The starting design was a 91-residue minibinder against glucose-6-phosphate isomerase from Actinomycetes. All structures and binding effects described here were computed, and none was measured.

Target sequence: MQPVPVVRHLDEVAEITWSDHRGRISFRTGIGDGTVPSADLCSGVARLEPGGWLALHRHAAPEVYQVLSGTGVVTLDGQQHEVGAGSAVYIPGNREHGIRNSGDGPLEFVYVYQTDSITDVDYVWSPAG

Starting design: SDDDDDDNPLTAIMRSNKEEKGKDPGFFEIRYKGVKIAFGNEDEASEEDLKKLRELLKTDPEFRKQFEKVARQFLAGNEELFEAFMDYLLR

Here is the predicted structure of the unmutated complex.
């Protein structure tokens, strides 16, 4: 199947809020969520309210975060890094990572996975999960 | 079965999912076009909310595809449970 160019507006995409032992996070996936074919990339915007987080995990697909607003801490291979608006985070394949909101306002970031098929992402959660 | 008036397939589906997932089954919530619906926790979808969701699923094919993906993920790849869930919602 050949990918087709598309424009998606995130205010027209469903917002999903997920809450369990792996995190407290909301997100809107504009590209590669199964509603629009994508063979190369998927992307969306995540939002962590104050106290929100996503547990340590890894997966084969490389990933980029681009922080739009707020402040947080990204853990990459066990090392913590402060991030804020304008920060870019590169996560090579199979590297352990997680993120938490460290500020008083929402932390919002774009995420992009490099994957040929979004269904092939195999999440491996670190010891808590 | 064991409850006289409890012939609600949605309740049975959510119960089965809780049993498979254990103590903290989690939940998800969708907000879309003025509809707010949550599944998997103590929040119970009202019949009015389910009616609105049913209308969206029948009239908005893009939303239906997205909803099906999320529902499949929430039900952790239990294909029988997923099919029963969508079948009930699309009646």
């Amino acid at each position: 199947m050949q990918p087709v160019p598309v424009v998606r507006h995130l205010d027209e995409v469903a917002e999903i809020t997920w809450s369990d032992h792996r995190g407290r996070i909301s997100f809107r996936t504009g590209i590669g969520d199964g509603t629009v074919p994508s063979a190369d990339l998927c992307s969306g915007v995540a939002r962590l309210e104050p106290g929100g987080w996503l547990a340590l995990h890894r997966h084969a697909a490389p990933e980029v975060y681009q922080v739009l607003s707020g402040t947080g801490v990204v853990t990459l291979d066990g090392q913590q890094h402060e991030v804020g608006a304008g920060s870019a985070v590169y996560i090579p394949g199979n590297r352990e990572h997680g993120i938490r909101n460290s500020g008083d306002g929402p932390l919002e970031f774009v995420y992009v996975y490099q994957t040929d098929s979004i269904t092939d992402v195999d999440y491996v959660w670190s010891p808590a999960g | 079965s064991d409850d006289d008036d409890d012939d609600n397939p949605l309740t049975a589906i959510m119960r089965s999912n809780k049993e498979e997932k254990g103590k903290d089954p989690g939940f998800f919530e969708i907000r879309y076009k003025g509809v707010k619906i949550a599944f998997g926790n103590e929040d119970e979808a009202s019949e009015e909310d389910l009616k609105k969701l049913r209308e969206l699923l029948k009239t908005d094919p893009e939303f239906r595809k997205q909803f099906e993906k999320v529902a499949r993920q929430f039900l952790a790849g239990n294909e029988e449970l997923f099919e029963a869930f969508m079948d009930y919602l699309l009646r």

The binder's first strand ran alongside a target strand, with backbone hydrogen bonds from binder Glu29 to target Thr17 and from binder Arg31 to target Glu15. Its Phe27, Phe28 and Tyr32 rested on target Ser19, Trp18 and Val13/Ala14, respectively. From the binder's third helix, Val70 met target Ile16, Phe74 met Trp18, and Glu62 lay against Thr35 while forming a salt bridge with Arg8.

## Trial 1: Position 31

Mutation p.Arg31Met replaced the arginine whose backbone bonded to target Glu15. This form of the binder was predicted to grip the target far less tightly. No reliable bound arrangement emerged. Methionine can make the same backbone bond, so the loss of positive charge near Glu15 may have mattered.

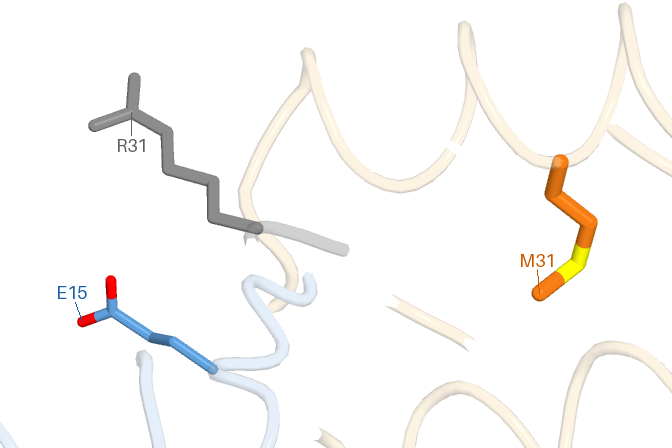
Mutation p.Arg31Met overlaid on the earlier pose beside target Glu15, with the old side chain gray, the new one orange and target residues blue. These views use one predicted model apiece and draw its polar contacts as dashes; the description keeps to bonds found in a majority of the models.

## Trial 2: Loop and helix

In p.Gly26Ser/p.Glu62His/p.Gln66Asn/p.Phe74Tyr, Gly26 had grazed target Ser19 and Asp20, and Gln66 had brushed Val13, Ala14, Thr29 and Asp33. Glu62 had contacted Arg8 and Thr35, and Phe74 Trp18. Were these mutations adopted, the target would be held far more weakly, according to the prediction. The binder could not be placed with confidence, and no single mutation could be blamed.

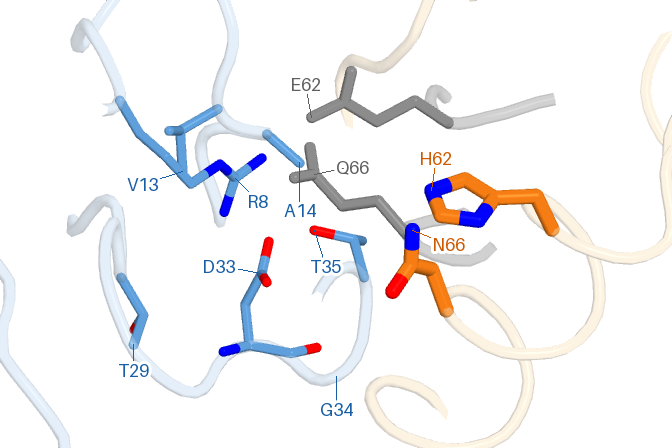
Mutations p.Gln66Asn/p.Glu62His near target Arg8, Ala14, Asp33 and Thr35.

## Trial 3: Strand and helix

The set p.Ile30Val/p.Arg31Glu/p.Val70Phe/p.Phe74Tyr altered Ile30, which skimmed target Ala14 and Glu15, and the residues contacting Glu15, Ile16 and Trp18. In this variant, the modelled interaction was greatly weakened. Its pose was uncertain. An acid beside Glu15 and crowding over Ile16 were both possible causes.

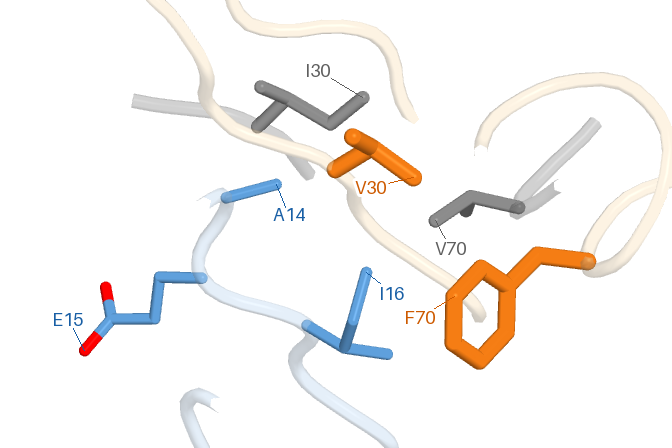
Mutations p.Val70Phe/p.Ile30Val near target Ala14, Glu15 and Ile16.

## Trial 4: Three phenylalanines and Ile30

The set p.Phe27Val/p.Phe28Met/p.Ile30Leu/p.Phe74His changed one ring lying on target Ser19, two on Trp18, and the lightly engaged Ile30. Our model suggested that it severely hindered recognition of the target. No dependable complex was found, perhaps because Trp18 lost both phenylalanine partners at once.

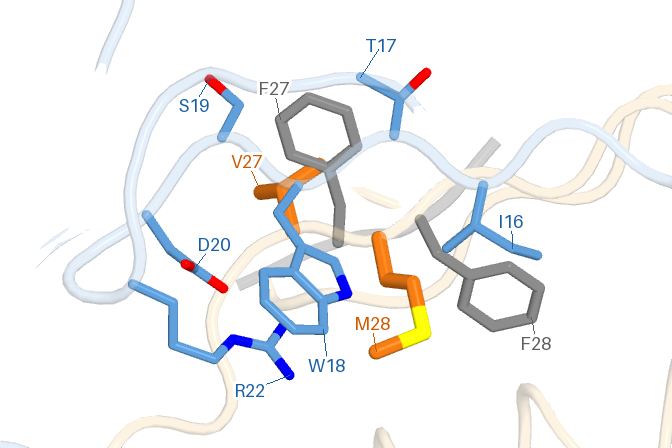
Mutations p.Phe27Val/p.Phe28Met near target Ile16, Trp18 and Ser19.

## Trial 5: Position 30

On its own, p.Ile30Val trimmed a methyl group from the residue skimming target Ala14 and Glu15. Due to this mutation, the predicted interaction was reinforced, and the variant became the working design. Val30 packed against target Ile16, and binder Glu62 gained contact with Asp33. Valine suits a strand, and its smaller size probably let the surfaces settle together.

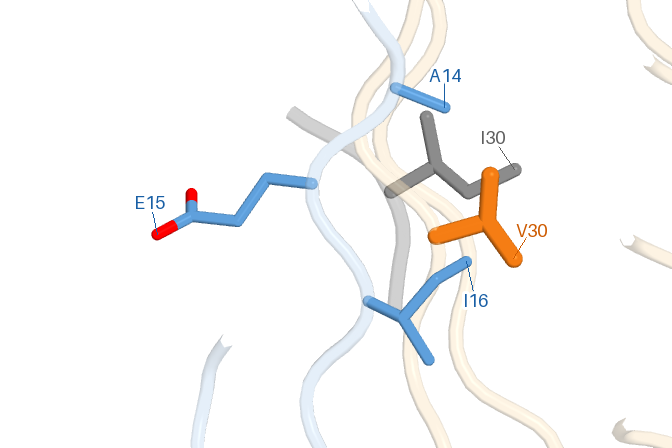
Mutation p.Ile30Val near target Ala14, Glu15 and Ile16.

## Trial 6: Position 69

Mutation p.Lys69Asn shortened a helix residue resting on target Thr119. Given this change, computed binding dropped, and the working design was kept. Asn69 still rested on Thr119, so the contacts did not explain the decline.

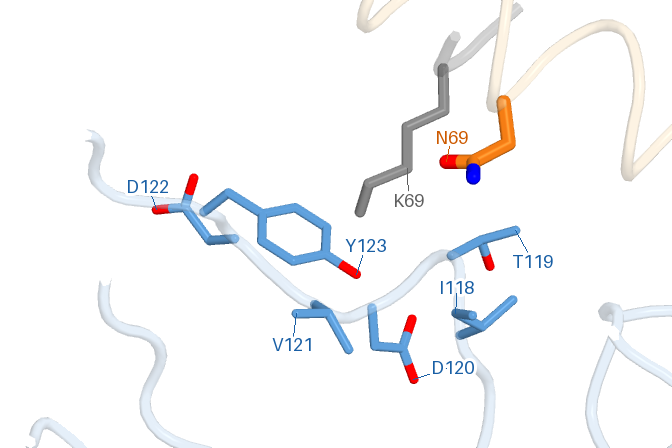
Mutation p.Lys69Asn beside target Ile118 to Tyr123.

## Trial 7: Strand pairing and position 73

In p.Glu29Asp/p.Arg31Met/p.Tyr32Gln/p.Gln73Asp, the old residues had contacted target Thr17, Glu15, Val13/Ala14 and Trp18, respectively. In the working design, Arg31 also formed a salt bridge with Glu15. This form was expected to grip the target much less tightly. It had no trustworthy pose. The methionine had been as damaging alone in trial 1, so little could be learned about the other mutations.

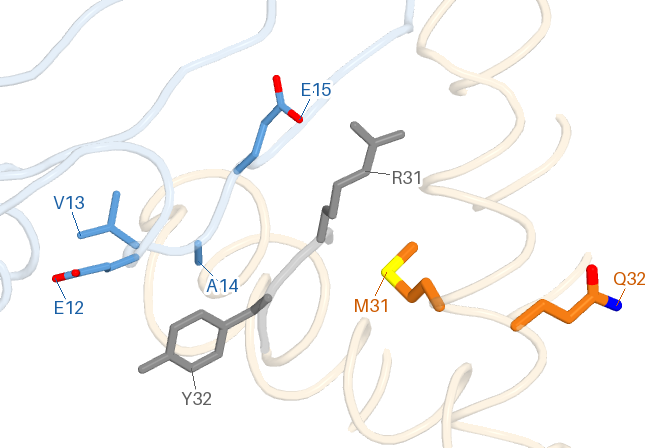
Mutations p.Tyr32Gln/p.Arg31Met overlaid on the earlier pose near target Val13, Ala14 and Glu15.

## Trial 8: Positions 27 and 69

The pair p.Phe27Tyr/p.Lys69Asn changed Phe27, which lay on target Ser19 and bonded to its backbone, and Lys69, which lay on Thr119. With the pair adopted, the target was predicted to be held more weakly. Both positions kept their contacts, while binder Val70 reached target Phe27, and binder Gln73 and Phe74 made backbone hydrogen bonds to Arg22. These added contacts did not explain the decline, which echoed that of p.Lys69Asn alone.

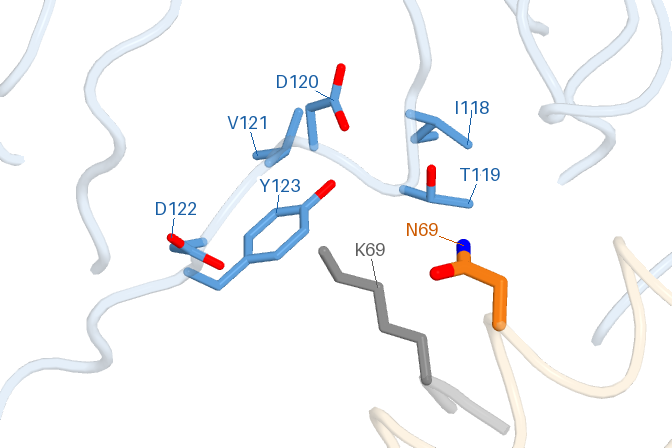
Mutation p.Lys69Asn with target Thr119, Val121 and Asp122.

## Trial 9: Position 31 and the helix face

The set p.Arg31Tyr/p.Gln66Tyr/p.Gln73Met/p.Phe74His replaced the partner of target Glu15, a glutamine grazing Ala14, Ile16 and Thr29, and two residues on Trp18. In this variant, the computed interaction was sharply weakened. No convincing placement was found. Losing the salt bridge and disturbing the packing on Trp18 could each have contributed.

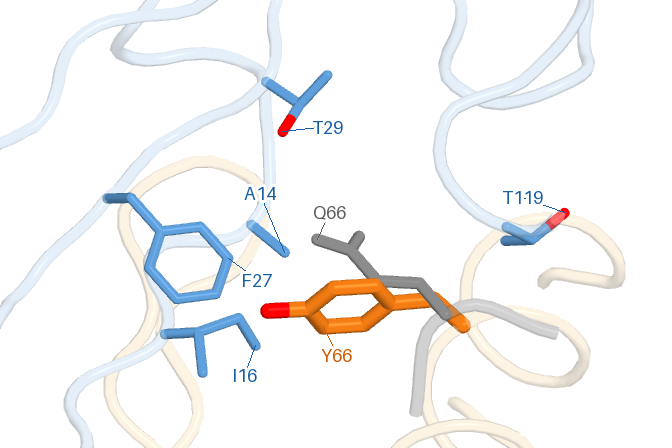
Mutation p.Gln66Tyr overlaid on the earlier pose near target Ala14, Ile16 and Thr29.

## Trial 10: Position 29

Mutation p.Glu29Thr changed the residue whose backbone paired with target Thr17. Our model suggested that it strongly hindered recognition. The pose became unreliable, although threonine usually suits strands. The glutamate side chain apparently mattered in a way that its backbone contact did not reveal.

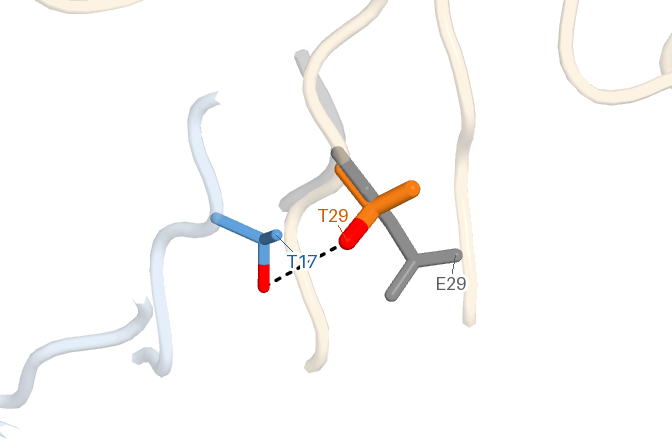
Mutation p.Glu29Thr opposite target Thr17.

## Trial 11: Charge at position 31

Mutation p.Arg31Glu reversed the charge of the residue holding target Glu15 by backbone bond and salt bridge. As a result, the predicted interaction was badly undermined, leaving no credible pose. Repulsion between the glutamates was plausible, but neutral methionine had also fared poorly, pointing to the loss of arginine itself.

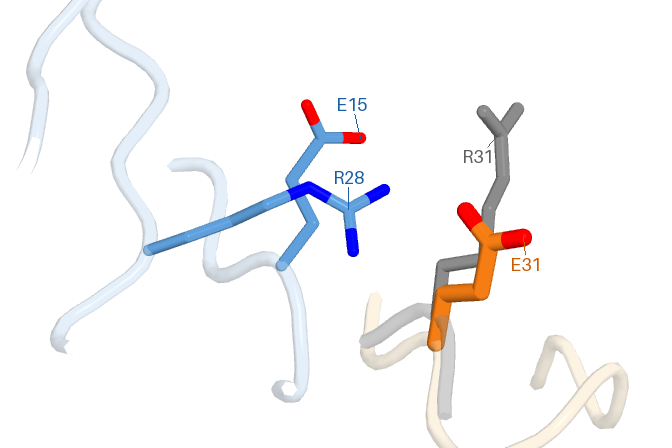
Mutation p.Arg31Glu near target Glu15 and Arg28.

## Trial 12: Positions 66 and 69

The pair p.Gln66Leu/p.Lys69Asn replaced the glutamine grazing target Ala14, Ile16 and Thr29 and the lysine on Thr119. Given both, modelled binding stayed about level, and the working design was unchanged. Leu66 packed against Ile16, Asn69 stayed on Thr119, and binder Gln73 gained a backbone hydrogen bond to Arg22. Since p.Lys69Asn alone had been unfavorable, the leucine's nonpolar contact probably offset it.

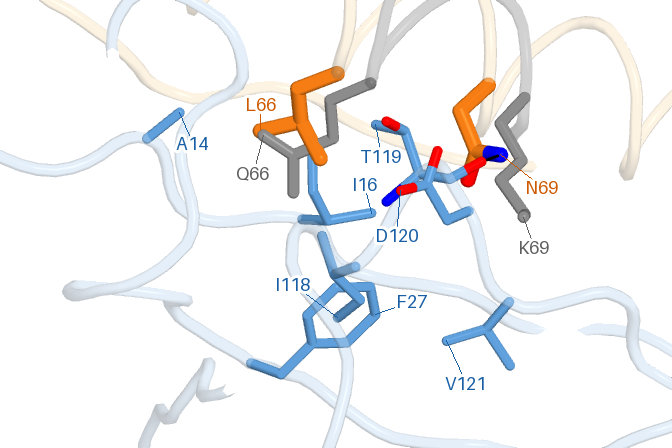
Mutations p.Lys69Asn/p.Gln66Leu near target Ala14, Ile16 and Thr119.

## Trial 13: Charge at position 29

Mutation p.Glu29Lys put a positive side chain on the residue paired with target Thr17. This form was predicted to grip the target far less tightly. No bound arrangement could be trusted. With threonine also disfavored, the position seemed to depend on glutamate, for reasons the contacts left open.

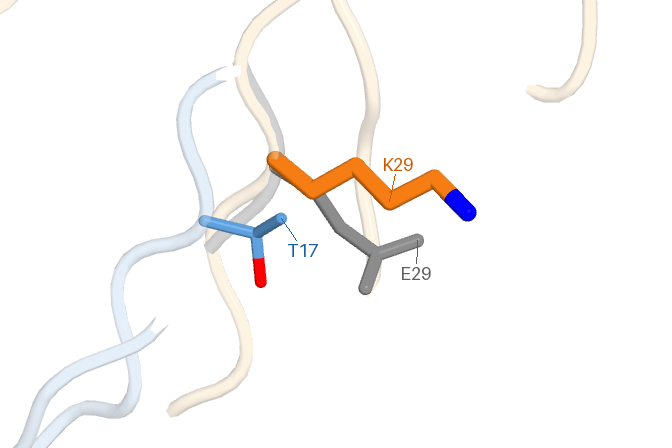
Mutation p.Glu29Lys opposite target Thr17.

## Trial 14: Both interface elements

In p.Phe27Tyr/p.Arg31Gln/p.Val70Glu/p.Leu75Phe, Phe27 had contacted target Ser19, Arg31 Glu15, and Val70 both Ile16 and Trp18, while Leu75 had no lasting contact. Were this set adopted, the model would have the target held more weakly.

Tyr27 kept its contacts and Phe75 made no steady ones. Gln31 retained the backbone bond but lost the salt bridge. Glu70 stayed on Ile16 and Trp18, adding a hydrogen bond to Trp18 and a salt bridge with Arg22. However, binder Gln73 and Phe74 left Trp18, and Glu62 left Asp33. The new polar bonds may not have repaid the lost packing and charge pairing.

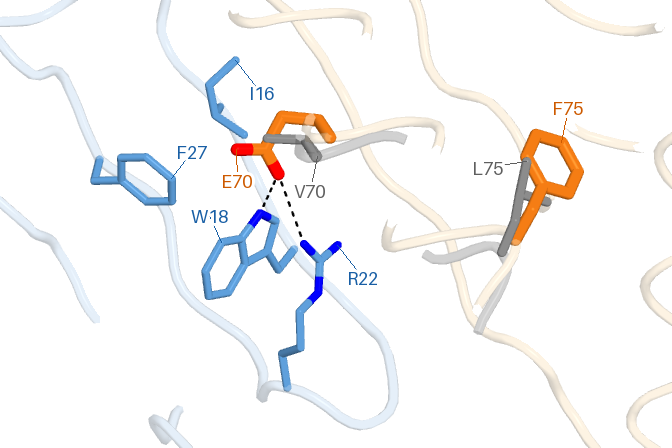
Mutations p.Val70Glu/p.Leu75Phe with target Ile16, Trp18, Arg22 and Phe27.

## Trial 15: Positions 27 and 62

The pair p.Phe27Tyr/p.Glu62Gly changed the ring on target Ser19 and the glutamate lying against Asp33 and Thr35. In this variant, the predicted interaction was strengthened, and it became the working design. Tyr27 kept the same contacts, while Gly62 only brushed target Asp33, Gly34 and Thr35. Removing an acid from beside Asp33 may have eased repulsion, although neither mutation was tested alone.

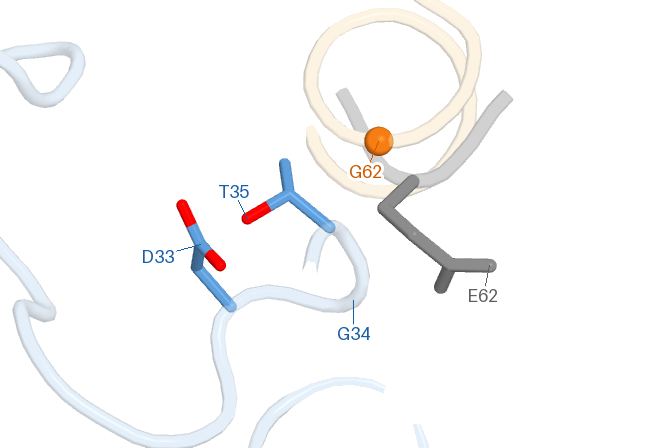
Mutation p.Glu62Gly beside target Asp33, Gly34 and Thr35.

## Trial 16: Loop and positions 66 and 69

In p.Lys23Pro/p.Pro25Ala/p.Gln66Leu/p.Lys69Asn, Lys23 had no steady contact and Pro25 grazed target Asp20. Gln66 lightly touched Ala14, Ile16, Phe27, Thr29, Asp33 and Thr119. Lys69 by now lay on Thr119, bonded to the backbones of Thr119 and Val121, and formed a salt bridge with Asp122. Our model suggested that the set enhanced recognition, and it was carried forward.

Leu66 packed against target Asp33 and Ile118, and Asn69 kept only the packing and hydrogen bond with Thr119. Pro23 and Ala25 mirrored their predecessors' contacts. Binder Tyr32 lost target Val13, and binder Phe63 lost Ala14. The helix pair had been roughly neutral in trial 12, so the gain may have come from the altered loop or from a better leucine fit in the newer background.

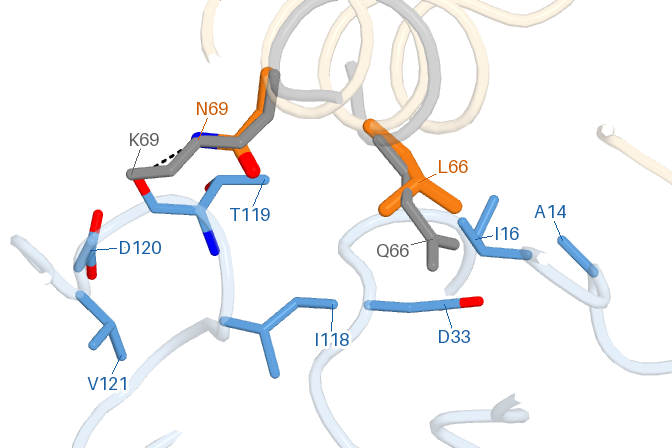
Mutations p.Gln66Leu/p.Lys69Asn near target Asp33, Ile118 and Thr119.

## The resulting design

The best design overall came from trial 16 and carried p.Lys23Pro/p.Pro25Ala/p.Phe27Tyr/p.Ile30Val/p.Glu62Gly/p.Gln66Leu/p.Lys69Asn. It was predicted to bind far better than the starting design, with a confidently modelled interface.

Final design: SDDDDDDNPLTAIMRSNKEEKGPDAGYFEVRYKGVKIAFGNEDEASEEDLKKLRELLKTDPGFRKLFENVARQFLAGNEELFEAFMDYLLR

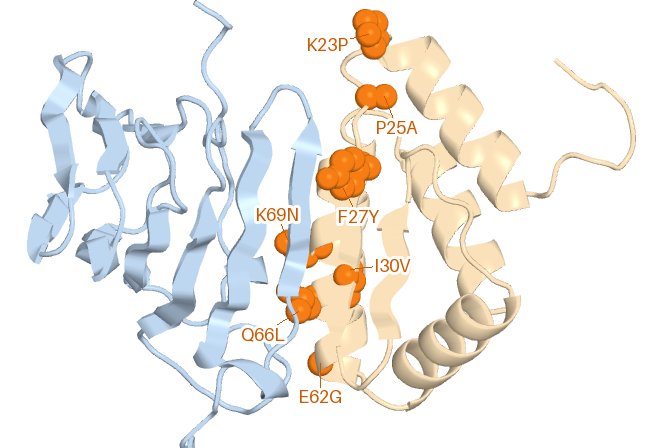
The final complex, with the target pale blue, the binder pale orange and side chains differing from the start as orange spheres.

## What the target wants

The predictions favored a binder strand paired with target Glu15, Thr17 and Ser19, using arginine at binder position 31, glutamate at 29 and an aromatic ring at 27. Target Ile16 and Trp18 called for mostly nonpolar cover: compact valines at binder positions 30 and 70, with Gln73 and Phe74 against the tryptophan. Only the valine at 30 was shown to help by itself.

Along the helix, glycine at 62, leucine at 66 and asparagine at 69 were favored in combination, facing target Asp33, Ile118 and Thr119. The predictions argued against replacing binder Glu29 or Arg31 and against introducing Asn69 without Leu66. Every variant that altered Val70 or Phe74 also fared worse, although those mutations always came with others.